The starting design was a nanobody (VHH) that had no well-defined seat on its target, a carrier domain-containing protein from Actinomycetes. Every structure and outcome described here came from a structure prediction model, and none was measured.

Target sequence: MSPAELEEILTRVVHPDDPHRRVLLPDEQLDTPLDDLDVDSLSRAEMVAVLGDTYRIDISDEQAAALDTPRAVLEFVSAHATPGGPWA

Starting nanobody: QVQLVESGGGLVQAGGSLRLSCAASGRTSDIFYMAWFRRAPGKEREFVAAIFWSDGSTYYTDSVKGRFTISRDHAKNTVSLQMNSLRPEDTAVYYCAAYYFGGRSGSLGTSWGQGTRVTVSA

This is the structural model for those sequences.
Amino acid sequence: MSPAELEEILTRVVHPDDPHRRVLLPDEQLDTPLDDLDVDSLSRAEMVAVLGDTYRIDISDEQAAALDTPRAVLEFVSAHATPGGPWA
Amino acid sequence: QVQLVESGGGLVQAGGSLRLSCAASGRTSDIFYMAWFRRAPGKEREFVAAIFWSDGSTYYTDSVKGRFTISRDHAKNTVSLQMNSLRPEDTAVYYCAAYYFGGRSGSLGTSWGQGTRVTVSA
Repeated sequence: MSPAELEEILTRVVHPDDPHRRVLLPDEQLDTPLDDLDVDSLSRAEMVAVLGDTYRIDISDEQAAALDTPRAVLEFVSAHATPGGPWA
Repeated sequence: QVQLVESGGGLVQAGGSLRLSCAASGRTSDIFYMAWFRRAPGKEREFVAAIFWSDGSTYYTDSVKGRFTISRDHAKNTVSLQMNSLRPEDTAVYYCAAYYFGGRSGSLGTSWGQGTRVTVSA
């Protein structure tokens, strides 16, 4: 999973009706808490659903609660995605 | 809603090539990624290839790596699958799928094409 893919997910779940607002994840934002990026509990649940569908991961409630920063999300997907690709 | 129309299927000899195309219409600005799946007779539908719409990253199932290439034309909302070095085991109905934001319950919505038949003869 790339930061660009995560930016698109977050942009769409945080700003679903505003095509001109985006969530940006430059390197310095990767450790910023999602709460500080305006990702509320609903947006976070939508992000988790998209990640599970995209990468074929059964994400437990405990695992979802640990996804507090963009870096945590990127590392989680890297560790849990199948080595042959997200759909293999 | 996103509508998909596949084309390019047919009969080809082993070792030959085909190019499949899938045109998307409707709310195409919501597309997150597009993929090709296939269903061989008596088998379940299986993943073939995917391309992410934002950055063009591609993914392939192992059995098609090096032989198939997925590509996109972002301006025309079209995805293509170039299939080279075809084998009889590639015989299947090939389906285009689009995964898009704004689906039910906050997850991705999914649209499928009608399928296009590819037959590879020995």

Residues are numbered sequentially along each chain, without an antibody numbering scheme. Each mutant was made from the best design so far, the incumbent, and compared with it.

Thr110Glu, in CDR3, scored above the starting design and became the incumbent. The nanobody now settled into a defined pose, yet its new glutamate made no consistent contact with the target. The substitution added length and a negative charge, but the contacts did not explain why that helped.

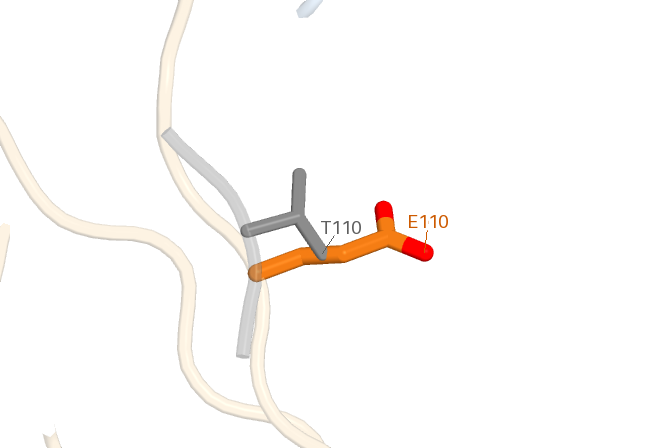
Thr110Glu, with the old side chain in gray and the new one in orange; target residues, blue in the close-ups, are here too distant to be drawn. Throughout, dashed lines are the polar contacts of just the one model drawn; the text follows the consensus of the predictions, so the two can differ.

Tyr33Glu, in CDR1, scored far below the incumbent. The tyrosine had rested against target Thr54, in a helix, and Trp87, in the C-terminal loop. With a small charged group in place of that broad ring, the model could no longer place the nanobody reliably, perhaps because a carboxylate is costly to bury against a tryptophan.

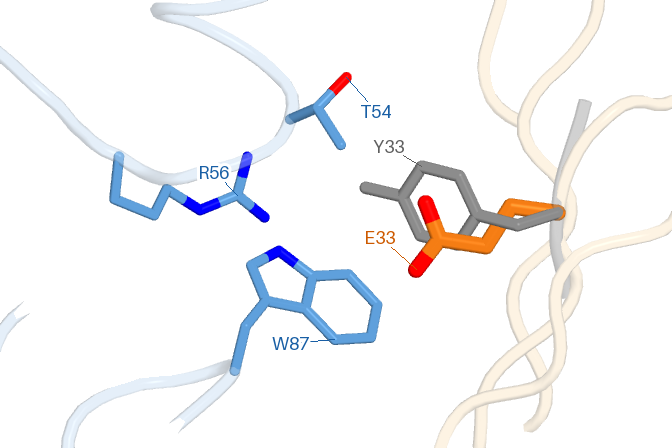
Tyr33Glu laid onto the incumbent's pose, beside target Thr54, Arg56 and Trp87.

Ser29Thr with Tyr33Leu, both in CDR1, made binding much less likely, by the model. Binder Ser29 had formed a backbone hydrogen bond with target Arg12, while Tyr33 lay against target Thr54 and Trp87. The mutant had no dependable pose. Leucine is hydrophobic but lacks a flat face, and threonine adds a branch beside the backbone, so either could have been responsible.

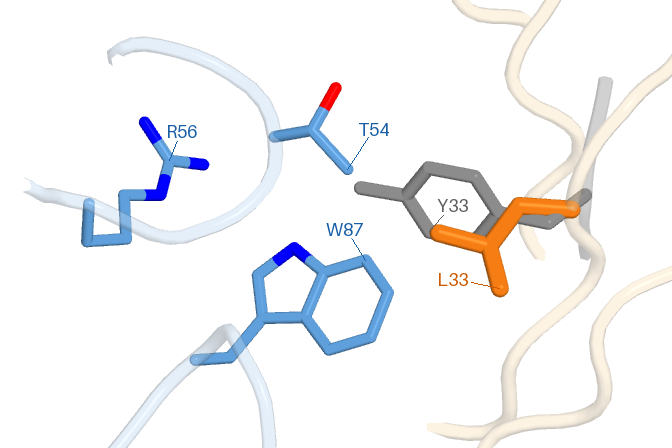
Tyr33Leu with target Thr54, Arg56 and Trp87.

Tyr33Met, made alone, also fell far below the incumbent. Methionine is long and flexible enough to fit many nonpolar sites, but here the packing on target Thr54 and Trp87 gave way to an uncertain placement. Hydrophobic character alone apparently did not satisfy this position.

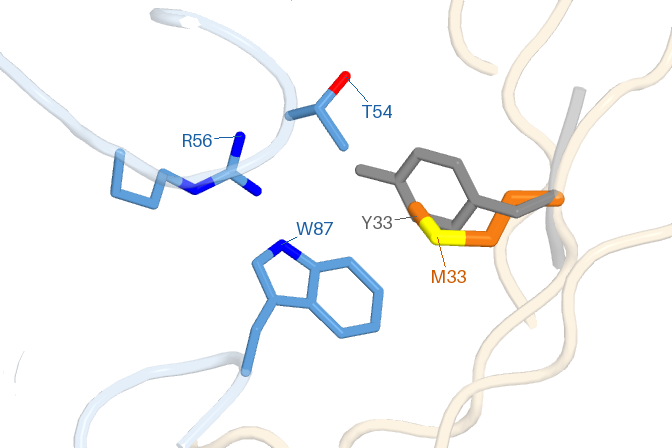
Tyr33Met superposed on the incumbent's pose, near target Thr54, Arg56 and Trp87.

Tyr33Phe scored about level with the incumbent, which was retained. Phenylalanine still lay against target Thr54, although the packing with Trp87 dropped out. Since it differs from tyrosine only in lacking the hydroxyl, the aromatic ring seemed to be what mattered in this pose.

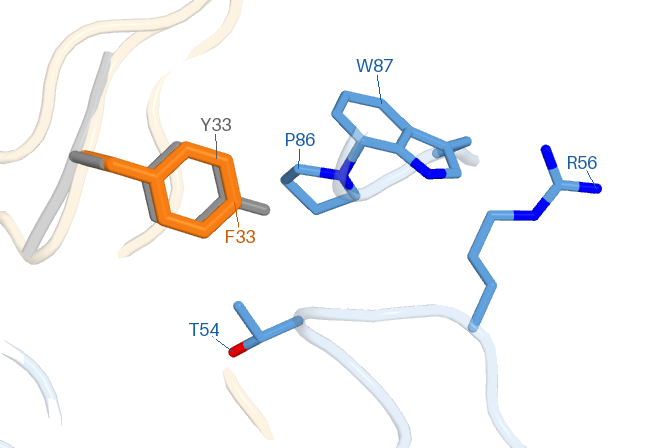
Tyr33Phe among target Thr54, Arg56, Pro86 and Trp87.

With Phe52Arg, in CDR2, the model judged the nanobody far less likely to bind. The phenylalanine had leaned on target Glu5 and Thr54, and the mutant found no settled orientation. An arginine might in principle have paired with that glutamate, but any attraction evidently failed to make up for the ring's packing.

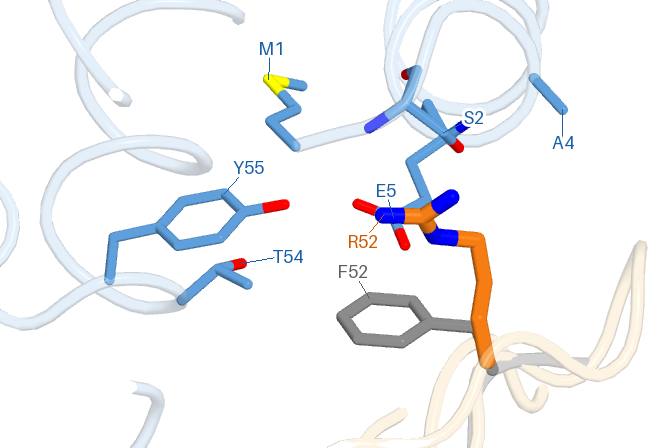
Phe52Arg laid onto the incumbent's pose, with target Met1, Ser2, Ala4, Glu5, Thr54 and Tyr55.

Tyr33Asn came out far below the incumbent. The model lost confidence in the pose, and a short polar amide probably could not cover target Thr54 and Trp87 as the tyrosine had. Of the replacements at this position, only the aromatic one had held its own.

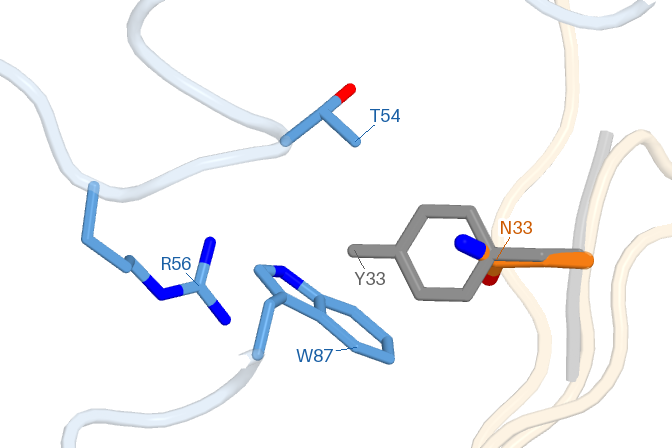
Tyr33Asn overlaid on the incumbent's pose, next to target Thr54, Arg56 and Trp87.

Tyr99Leu, in CDR3, scored far above the incumbent and was carried forward with Glu110. The tyrosine had only grazed target Arg56, whereas leucine packed against Trp87, and the pose shifted. Binder Tyr33 gained a hydrogen bond to target Glu5 and packing with both Glu5 and Pro86. In exchange, binder Ala50 left target Trp87, binder Phe52 left target Thr54, and binder Asp55 lost its hydrogen bond to target Ser2. The smaller side chain plausibly let the nanobody fit more snugly around the tryptophan, with effects well beyond the substituted position.

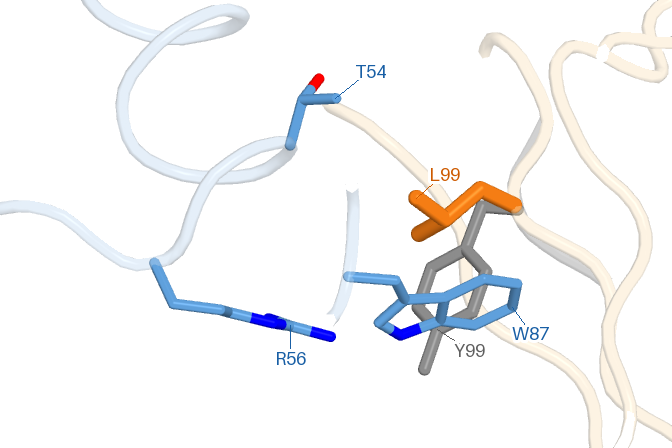
Tyr99Leu with target Thr54, Arg56 and Trp87.

The CDR3 pair Phe101Leu and Leu108Val dropped far below the new incumbent. Both positions had covered helical surface, Phe101 on target Glu8 and Arg12, and Leu108 on target Vall50 and Asp53. With both side chains trimmed, no reliable pose remained. Lost reach was a reasonable explanation, though the two substitutions could not be separated.

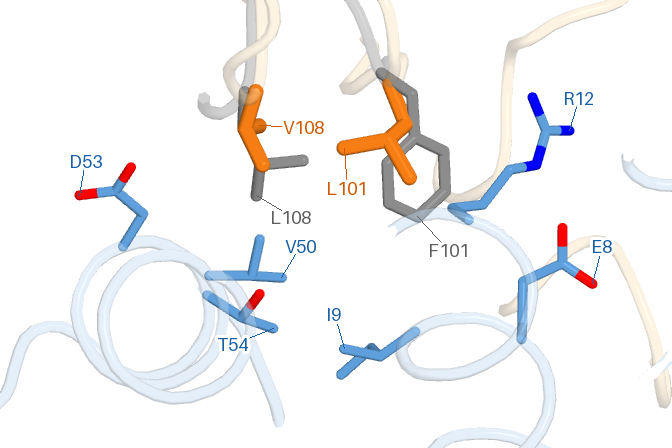
Phe101Leu and Leu108Val laid onto the incumbent's pose, with target Glu8, Ile9, Arg12, Val50, Asp53 and Thr54.

Ser29Arg in CDR1, together with Leu108Ile in CDR3, scored below the incumbent. Position 29 traded its backbone hydrogen bond with target Arg12 for a glancing contact, bringing two positive side chains near each other. Isoleucine kept the packing on target Val50 and Asp53, and binder Leu99 gained a contact with target Thr54. The contacts cast more suspicion on the arginine, but neither substitution was tested alone.

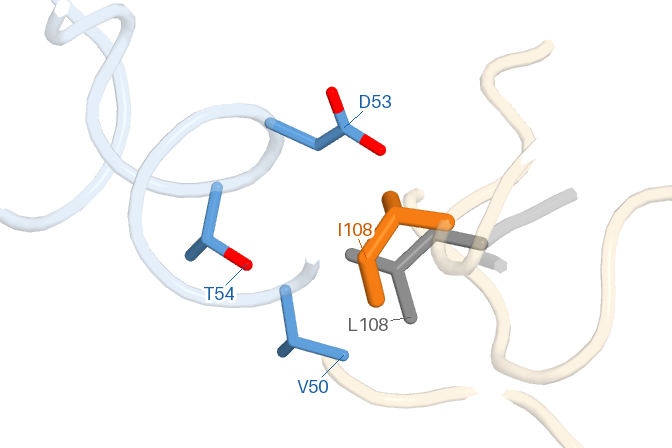
Leu108Ile beside target Val50, Asp53 and Thr54.

Phe101Lys left the nanobody much less likely to bind, according to the model. The ring had lain across target Glu8 and Arg12, and without it the placement became uncertain. Although both neighbors are charged, their side chains have nonpolar stems on which a ring can rest. Lysine offered less surface, and any pull toward the glutamate may have been offset by repulsion from the arginine.

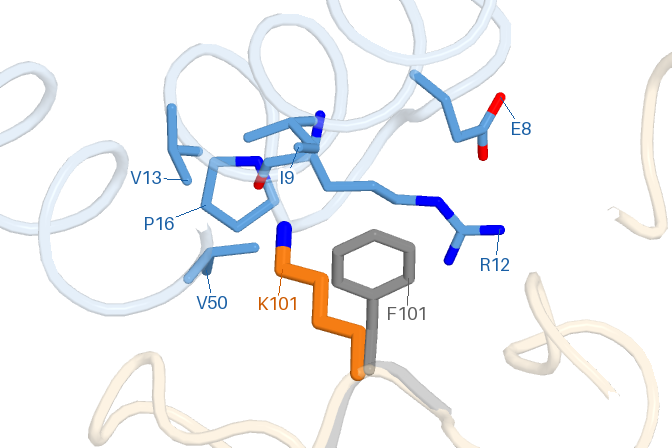
Phe101Lys superposed on the incumbent's pose, with target Glu8, Ile9, Arg12, Val13, Pro16 and Val50.

Combining Phe52Arg in CDR2 with Gly106Pro in CDR3 gave a mutant that scored far below the incumbent. By now Phe52 lay on target Ala4, Glu5 and Glu8, while Gly106 skimmed target Glu46, Ala49 and Val50. No convincing pose survived. Proline may have constrained the loop, but the arginine had already been damaging alone in the earlier pose and could have sufficed here.

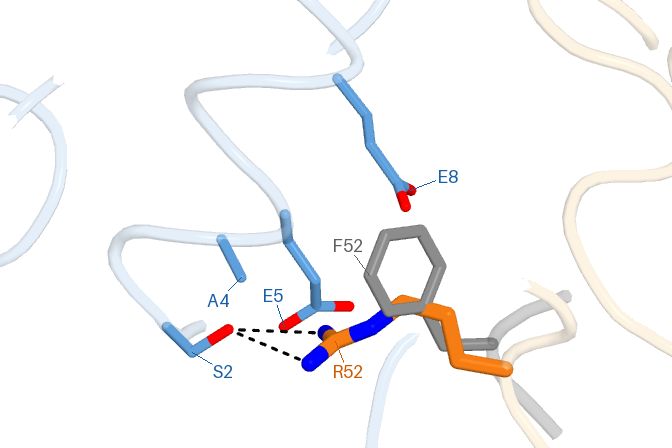
Phe52Arg near target Ser2, Ala4, Glu5 and Glu8.

Phe101Arg scored far below the incumbent too. Arginine has a flat end group that can stack somewhat like a ring, yet the packing on target Glu8 and Arg12 again gave way to an ill-defined pose. Taken with the lysine result, this suggested a need for an uncharged, probably aromatic surface.

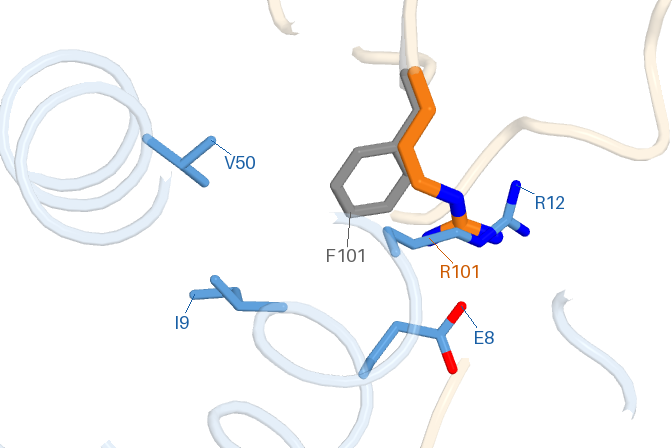
Phe101Arg overlaid on the incumbent's pose, with target Glu8, Ile9, Arg12 and Val50.

Met34Ile in CDR1 and Ser107Arg in CDR3 together made binding more likely, by the model, and both joined Leu99 and Glu110 in the incumbent. Position 34 only brushed target Trp87, before and after. Ser107 had made no lasting contact, whereas arginine lay along target Ala49 and Asp53 and formed a salt bridge with the aspartate. That pairing was the likelier source of the gain, although an effect of isoleucine within the nanobody could not be excluded.

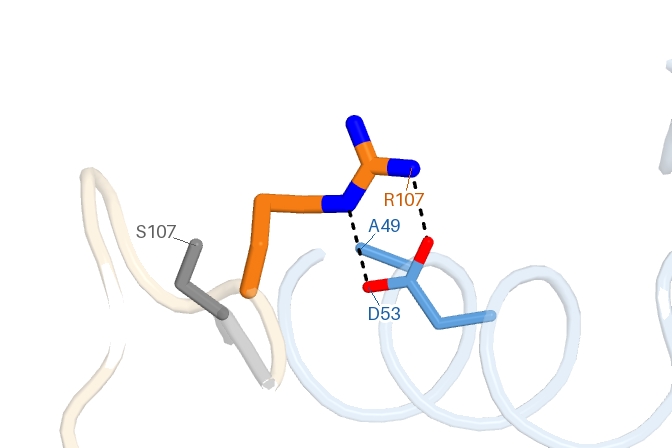
Ser107Arg with target Ala49 and Asp53.

Tyr59Gly in CDR2 with Leu99Met in CDR3 landed far below this incumbent. Tyr59 had hydrogen-bonded to target Glu5 and covered the loop residues Gly84, Gly85 and Pro86, whereas glycine scarcely reached Gly84. Methionine gave up leucine's packing on target Trp87 for faint contacts with Asp53 and Ala88. The pose shifted, separating binder Tyr33 from target Glu5 and binder Ala35 from target Trp87. Binder Phe47 gained target Gly85 and binder Ser57 hydrogen-bonded to target Glu5, but the nanobody's Asp55 also came close to that like charge. Two supports seemed to have gone at once, their separate costs unknown.

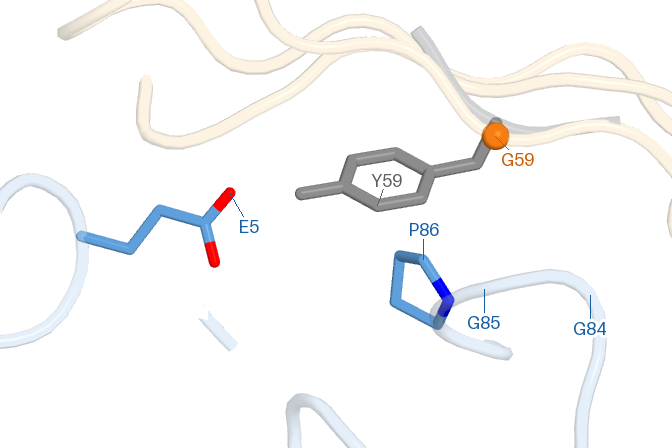
Tyr59Gly beside target Glu5, Gly84, Gly85 and Pro86.

The charge reversal Arg107Glu made the nanobody far less likely to bind, in the model's estimate. The salt bridge to target Asp53 and the packing around it disappeared, and glutamate found no stable partner, presumably being repelled by the aspartate. Binder Leu108 also lost its packing and backbone hydrogen bond with that aspartate, and binder Phe101 lost target Ile9. This single substitution supported the idea that a positive charge at 107 helped hold CDR3 against the target.

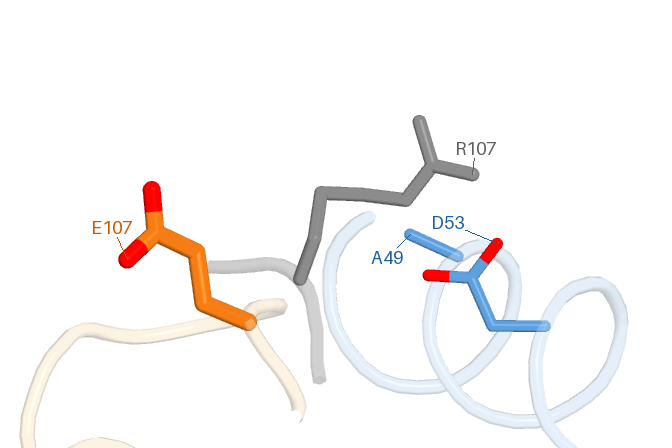
Arg107Glu with target Ala49 and Asp53.

Leu99Ile plus Gly106Ala, both in CDR3, scored far below the incumbent. Isoleucine, branching closer to the backbone than leucine, kept no regular contact with the target. Alanine packed against target Val13, where glycine had lightly touched Glu46 and Val50. The nanobody moved, and its Tyr33 lost target Glu5 and Pro86, while its Asp55 gained target Ser2 and Ala4 but approached the negative Glu5. Either small change in shape could have displaced it.

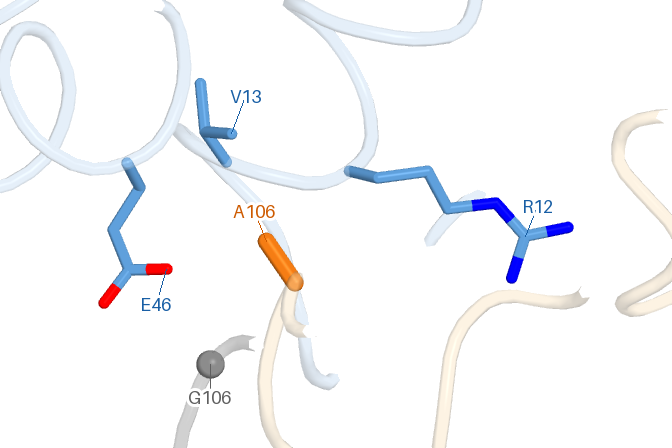
Gly106Ala with the old binder laid onto the new pose, near target Arg12, Val13 and Glu46.

Tyr59Leu in CDR2 with Leu99Glu in CDR3 also ranked far below the incumbent. Leucine preserved neither the tyrosine's hydrogen bond to target Glu5 nor its cover of the Gly84 to Pro86 loop. Glutamate still lay against target Trp87, though probably at the price of partly burying a charge. Binder Tyr33 lost target Glu5 and binder Phe47 lost target Ala88, and new contacts, including binder Phe32 with target Glu5, did not compensate. Again the cost could not be assigned to one substitution.

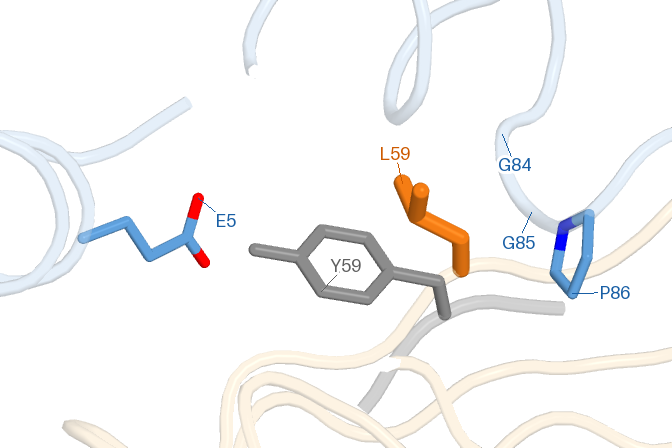
Tyr59Leu next to target Glu5, Gly84, Gly85 and Pro86.

The best design of the series carried Met34Ile, Tyr99Leu, Ser107Arg and Thr110Glu. It scored far above the start, and its interface was predicted with moderate confidence.

Its sequence was: QVQLVESGGGLVQAGGSLRLSCAASGRTSDIFYIAWFRRAPGKEREFVAAIFWSDGSTYYTDSVKGRFTISRDHAKNTVSLQMNSLRPEDTAVYYCAALYFGGRSGRLGESWGQGTRVTVSA

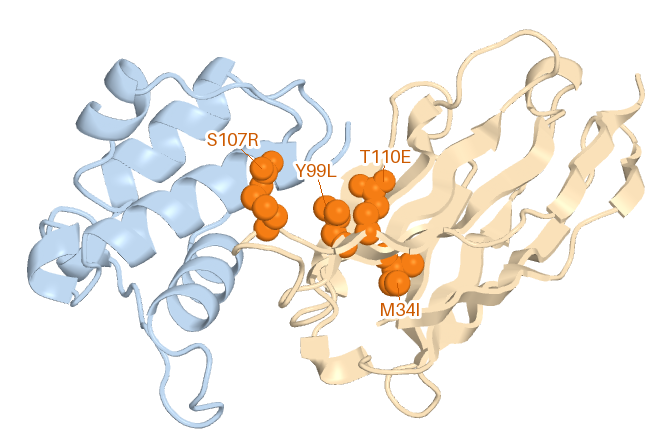
The whole final complex, with the target in pale blue, the nanobody in pale orange and the side chains that differ from the start as orange spheres.

The predictions favored a binder that enclosed target Trp87 in largely nonpolar side chains, here Tyr33, Ala35, Ala97, Leu99 and the framework residues Phe37 and Phe47. Leucine suited position 99 much better than tyrosine, while methionine, isoleucine and glutamate appeared only in double mutants that scored poorly. In the final complex, binder Glu110 also touched that tryptophan and formed a salt bridge with target Arg56, contacts it had lacked when first introduced.

Along the target helix running through Glu5, Glu8 and Arg12, the model preferred aromatic rings despite the charged surface. It favored tyrosine at binder position 33, with phenylalanine tolerated in the earlier pose, and phenylalanine at 52 and 101. Binder Tyr59, which linked target Glu5 to the C-terminal loop, looked worth keeping, as did Ser29, Gly106 and Leu108, though all four were varied only in pairs. Charge was best placed where it had a clear partner, as with binder Arg107 against target Asp53 and binder Asp30 against target Arg12. By these predictions, the things to avoid were a nonaromatic residue at 33, a positive side chain in place of the ring at 52 or 101, and a negative charge at 107.